User: My target is a jacalin-type lectin domain-containing protein from Oscillatoriophycideae: MAIIKDSAGKQIQYVHGGLNPDGSQWCGEGFRAHKSWGGTYTIEFNRKFLKEPALMCTIYGDEEQTCQMSIAVVELFSFHFVCITSLPDIPCDCGFTFIAFGEI
The starting design is an 85-residue minibinder: DNKPGKVVVQPALSGKSSPEQIEAVAQINLALMAEILEGFGFTVASAEAEPVYDKKKEKLTMTFNFVLIDKNGVRIDEALKLIAQ

Predicted starting complex, target first:
């Protein structure tokens, strides 16, 4: 997590994290996370943004099927996002990383 | 672009990824992060990614180093020591 402050006092919050397939966090700070059921993850920001942040998500894992996995963001708000990891036909647990940028 | 709901799907990384694959993903992330920062009104004067294997977590980590120019022309040196893919 970081705060970038410009010369006018504008503050940009940067939150980064990585989750294991079980929803446990292996890196990052400034958020808390959990898995609801197969492939569904909720990430809650400890400090909310003023508006919905810009969000980047990347599948990351050691499993052979990792290259076939995809991630979709199904909710994005100033205070959290929800995503689903899946194989082509079915939600499935998978590790991923995310990066969120937004003004605070 | 910085609009809500944008998801960037990149080539997945694994424990079997080559150094070249890791570097390519690092450069993709760097470019996307620069685009986001530009959307907030910064000019990105330089951007570097530094991938490092974290032995404790057995995961790839990256540090992203930016030199930014804000709307008033003021230079901001920011090292984002973060873990990314």
């Amino acid at each position: 997590m970081a705060i970038i402050k410009d010369s006018a006092g504008k503050q940009i919050q940067y939150v980064h994290g990585g989750l294991n397939p079980d929803g446990s966090q292996w890196c990052g700070e400034g958020f808390r996370a959990h898995k609801s059921w197969g492939g569904t993850y909720t990430i809650e920001f400890n400090r909310k943004f003023l508006k919905e942040p810009a969000l980047m998500c990347t599948i990351y894992g050691d499993e052979e099927q990792t290259c076939q996995m995809s991630i979709a963001v199904v909710e994005l708000f100033s205070f959290h996002f929800v995503c689903i990891t899946s194989l082509p036909d079915i939600p499935c647990d998978c590790g991923f990383t995310f990066i969120a940028f937004g003004e605070i | 672009d910085n609009k809500p709901g944008k998801v960037v799907v990149q080539p997945a990384l694994s424990g079997k990824s080559s150094p070249e694959q890791i570097e390519a993903v690092a450069q993709i992330n760097l470019a996307l992060m620069a685009e986001i920062l530009e959307g907030f009104g910064f000019t990105v004067a330089s951007a570097e990614a530094e991938p490092v294997y974290d032995k404790k977590k057995e995961k790839l980590t990256m540090t992203f180093n930016f030199v930014l120019i804000d709307k008033n022309g003021v230079r901001i040196d920011e090292a984002l020591k973060l873990i990314a893919q």
How does it sit on the target?

Reply: Its helix lays Leu32, Met33, Ile36 and Phe40 across a hydrophobic patch around target Met56 and Phe101. A binder loop follows the target from Thr58 to Asp62, binder Asp70 and Asn72 hydrogen-bond to target Ser7, and the fourth strand reaches target Tyr14, His16 and Trp26. All structures and outcomes here are computed predictions, not measurements.

User: What does L60M do in the binder's third strand?

Reply: Predicted binding is about the same, so the start remains the baseline. Leucine rests against target Tyr60 and hydrogen-bonds to it through the backbone. Methionine only grazes it, suggesting that those contacts contribute little.

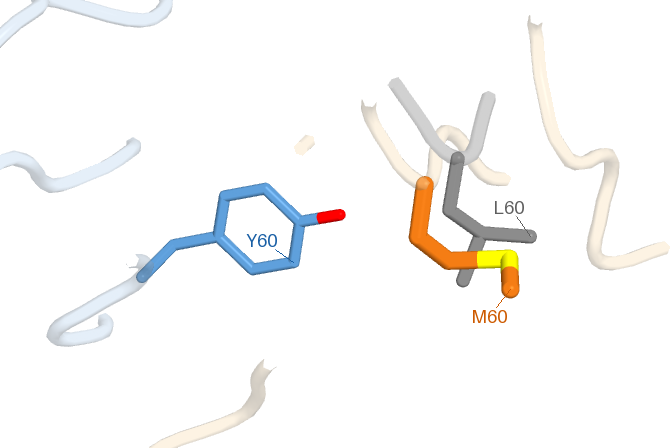
L60M beside target Tyr60, with the old side chain gray, the new one orange and the target's residues blue. Each close-up shows one of several predicted models, with close polar atoms joined by dashes; the discussion ignores those that don't recur across predictions.

User: And K59R next door?

Reply: No real change is expected, and lysine stays. Both long, positive side chains lie against target Trp26 and Tyr60. Arginine adds a hydrogen bond to target Asn20 without evident benefit.

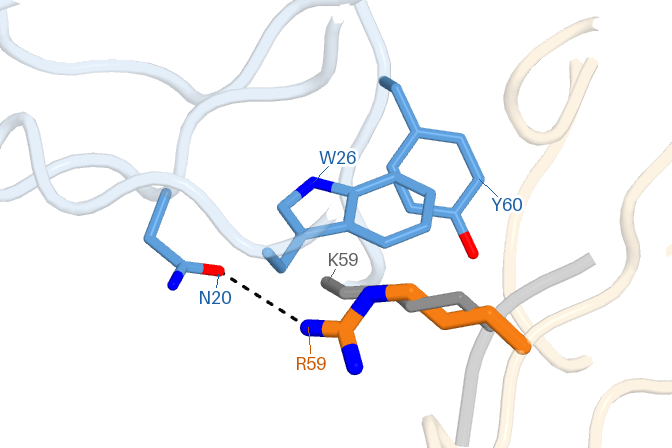
K59R with target Asn20, Trp26 and Tyr60.

User: What about G15K in the loop?

Reply: This variant is expected to be a stronger binder and becomes the baseline. Glycine offers target Asp62 only a backbone hydrogen bond, whereas lysine lies against it and forms a salt bridge. Charge pairing probably helps, though binder Lys81 also gains backbone hydrogen bonds to target Tyr14 and His16.

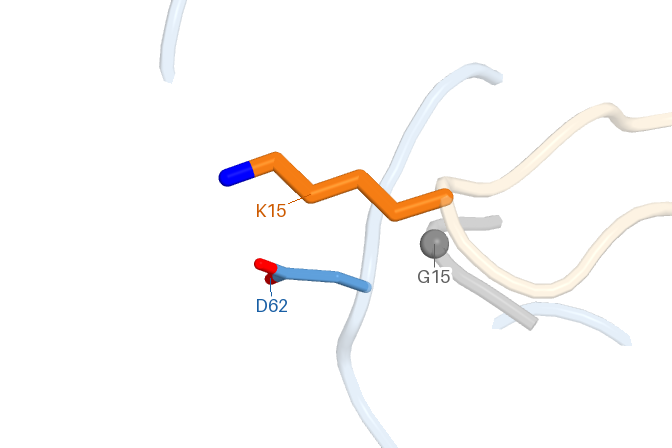
G15K with target Asp62.

User: How does D70Q fare in the third strand?

Reply: It is expected to hurt badly, so aspartate stays. Despite sitting near the like-charged target Asp6, aspartate hydrogen-bonds to target Ser7, including its backbone. The longer glutamine may not fit that arrangement, but the variant cannot be placed reliably, so its contacts are unknown.

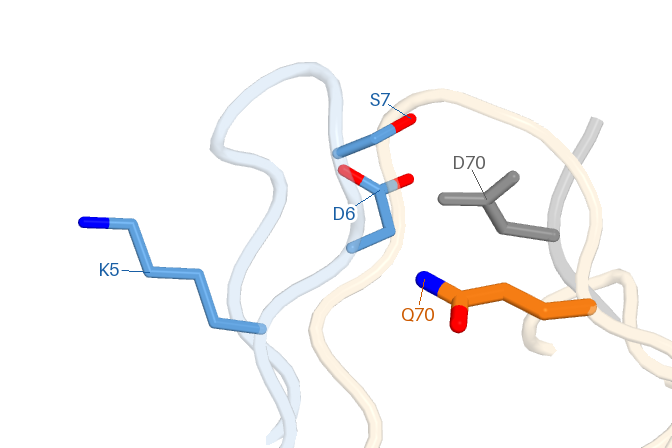
D70Q laid onto the earlier design's pose, with target Lys5, Asp6 and Ser7.

User: What happens with L13I in the loop?

Reply: A weaker binder is expected, and the edit is dropped. Both residues touch target Tyr60, but leucine's backbone pairs with target Ile59 and Gly61, and isoleucine's only with Ile59. Branching so close to the backbone may distort this pairing.

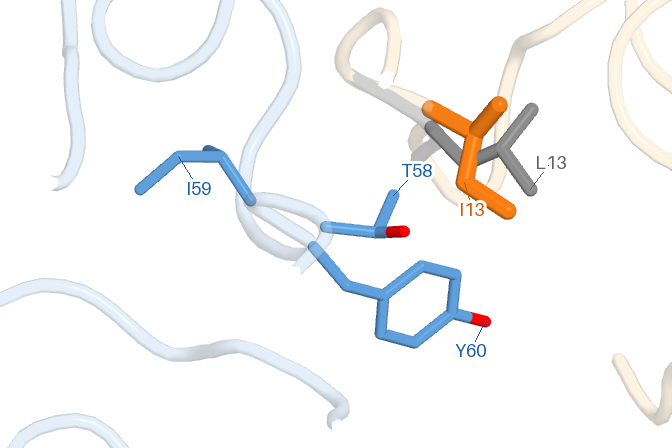
L13I with target Thr58, Ile59 and Tyr60.

User: And K15E in the same loop?

Reply: It is expected to hurt, so lysine stays. The salt bridge to target Asp62 disappears, and glutamate only skims that residue and target Gly61. With glycine also ranking below lysine, a positive charge seems to suit this acidic spot.

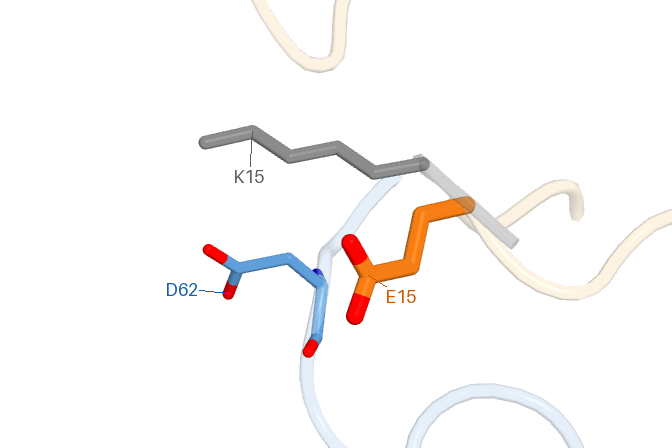
K15E with target Asp62.

User: What does N72F do, in the loop before the fourth strand?

Reply: This variant is expected to be a weaker binder and is set aside. Asparagine's hydrogen bond to target Ser7 gives way to a ring resting on target Ala8. That small nonpolar surface probably cannot repay the lost bond, although contacts shift elsewhere too.

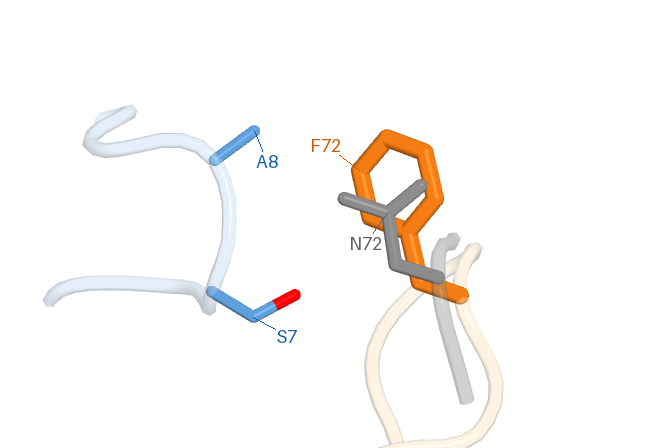
N72F with target Ser7 and Ala8.

User: How about A84F in the fourth strand?

Reply: It is expected to help, and it joins Lys15 in the baseline. Alanine hardly reaches target His16 and Cys27, while phenylalanine settles against target Thr58, Tyr60 and Thr97. The ring plausibly fills space among the threonines and tyrosine that a methyl group leaves empty.

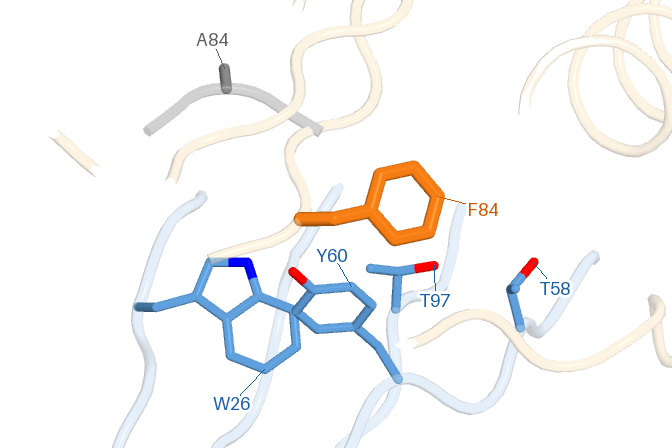
A84F with target Trp26, Thr58, Tyr60 and Thr97, the old binder laid onto the new pose.

User: And F84G at that position?

Reply: A weaker binder is expected, so phenylalanine stays. Glycine gives up the contacts with target Thr58, Tyr60 and Thr97 and merely brushes target His16, Cys27 and Gly28. Like the alanine comparison, this suggests that side-chain bulk matters here.

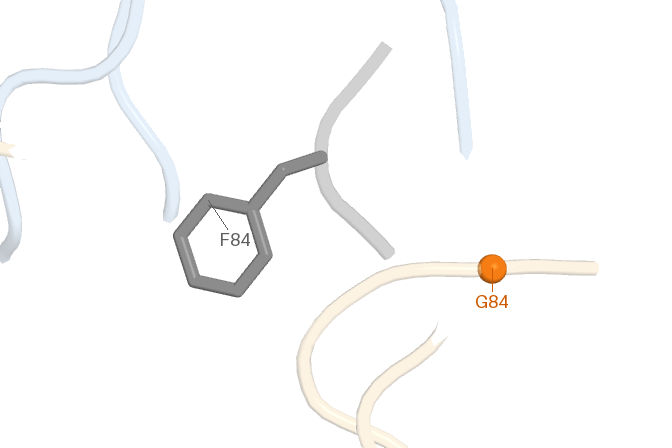
F84G, with the old binder laid onto the new pose.

User: What about Q10M, just after the first strand?

Reply: This edit is expected to help and enters the baseline. Methionine keeps glutamine's backbone pairing with target Cys57 and its contacts with Cys57 and Thr58, and it also reaches target Met56. A flexible nonpolar chain likely suits that hydrophobic patch better than an amide.

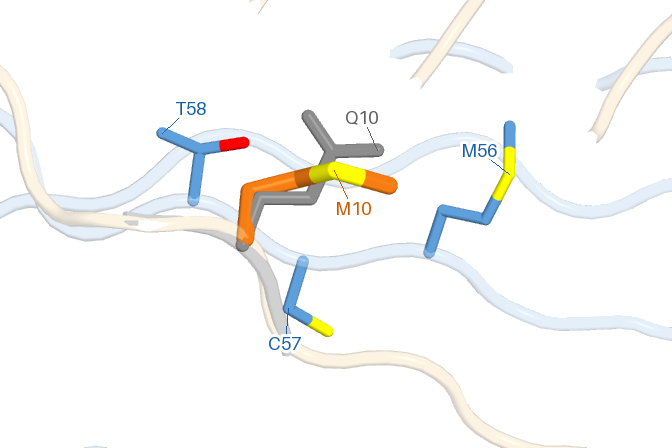
Q10M with target Met56, Cys57 and Thr58.

User: How does L80I fare in the fourth strand?

Reply: Predicted binding holds level, and leucine stays. Either isomer gives target Tyr14 and Phe101 a hydrophobic partner. Binder Lys15 loses its salt bridge in this model, a caution against crediting that bridge alone for lysine's advantage.

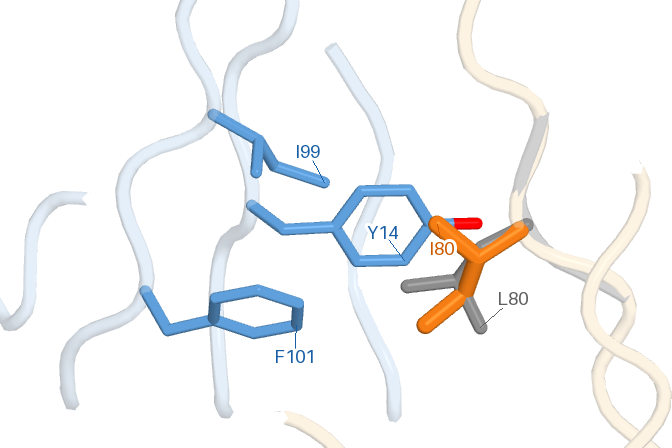
L80I with target Tyr14, Ile99 and Phe101.

User: And I76V in the same strand?

Reply: It is expected to make little difference and is not kept. Isoleucine leans on target Asp6, while the shorter valine only grazes target Ile4 and Lys5. A nonpolar contact with a charged residue may be worth little.

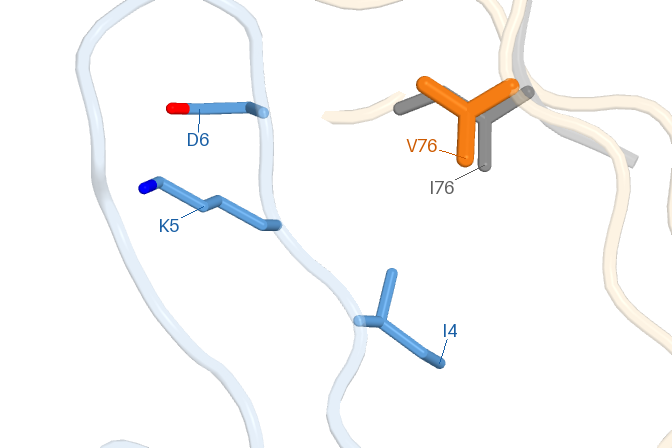
I76V with target Ile4, Lys5 and Asp6.

User: What does K3Y do near the binder's N-terminus?

Reply: Expected binding is similar, so the baseline stands. Lysine scarcely meets target Lys51, whereas tyrosine rests on target Ala54. An added contact from a possibly mobile end of the chain need not bring a gain.

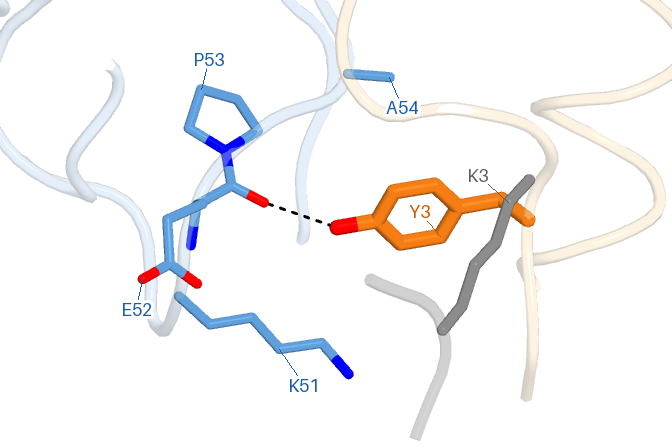
K3Y with target Lys51, Glu52, Pro53 and Ala54, the old binder laid onto the new pose.

User: How about K81S in the fourth strand?

Reply: It is expected to be neutral, and lysine stays. Both residues make only glancing contact with target His16, so length and charge appear unimportant here.

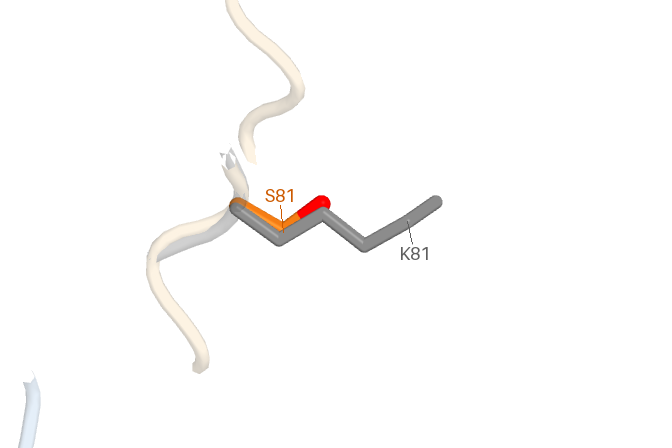
Close-up of K81S on the binder.

User: What happens with M10V in the loop?

Reply: Predicted binding is about equal, and methionine stays. Valine keeps the contact with target Met56 and the backbone pairing with target Cys57, but no longer nestles against Cys57 and Thr58. Both nonpolar residues reach Met56 and glutamine does not, so that contact may be the useful one.

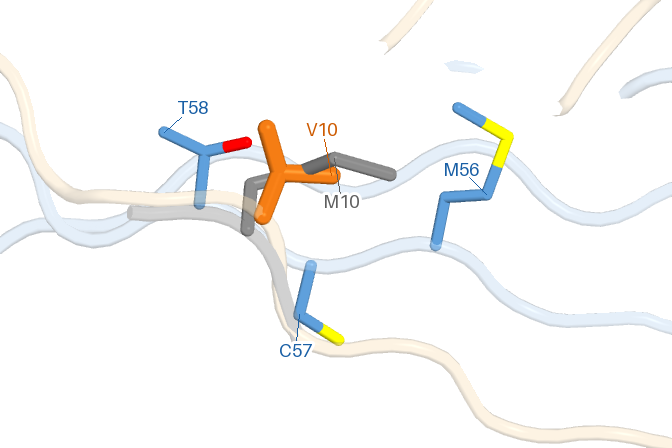
M10V with target Met56, Cys57 and Thr58.

User: And L68E in the third strand?

Reply: It is expected neither to help nor to hurt, so leucine remains. Both side chains sit at the fringe of target Ile4, probably leaving the new charge outside the buried interface.

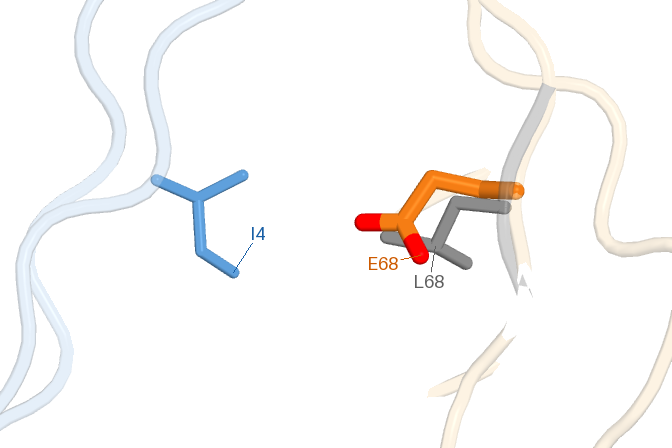
L68E with target Ile4.

User: What does K6H do in the first strand?

Reply: Predicted binding is essentially unchanged, and lysine stays. Either residue hydrogen-bonds to target Leu55 backbone to backbone, an interaction that needs no particular side chain.

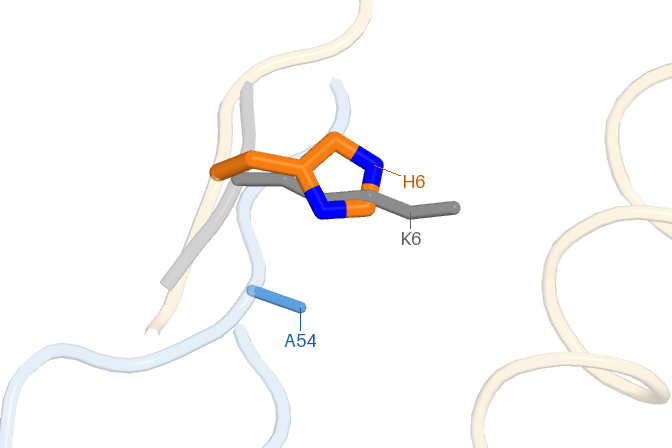
K6H with target Ala54.

User: Which design comes out best overall?

Reply: The baseline carrying Q10M, G15K and A84F, which is expected to be a far stronger binder than the start and has a confidently predicted interface. Its sequence is: DNKPGKVVVMPALSKKSSPEQIEAVAQINLALMAEILEGFGFTVASAEAEPVYDKKKEKLTMTFNFVLIDKNGVRIDEALKLIFQ

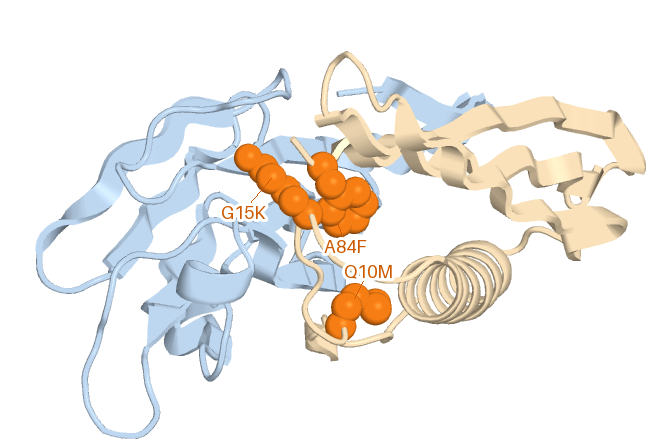
The whole final complex, with the target pale blue, the binder pale orange and side chains that differ from the start as orange spheres.

User: What does this target want from a binder?

Reply: The predictions favor a nonpolar side chain, methionine or valine, at binder position 10 against target Met56, a positive one at 15 beside target Asp62, and a large ring at 84 against target Thr58, Tyr60 and Thr97. They also favor short hydrogen-bonding residues, binder Asp70 and Asn72, at target Ser7, and leucine at binder position 13.

In the modelled complex, binder residues 6, 8, 10, 13 and 15 pair their backbones with the target strand from Leu55 to Gly61. Binder Leu32, Met33, Ile36 and Phe40 cover the hydrophobic patch, though no variant tests them. Binder positions 3, 6, 59, 60, 68, 76, 80 and 81 tolerate the edits tried.

The predictions argue against glycine or glutamate at binder position 15, tiny residues at 84, isoleucine at 13, phenylalanine at 72 and, most strongly, glutamine at 70.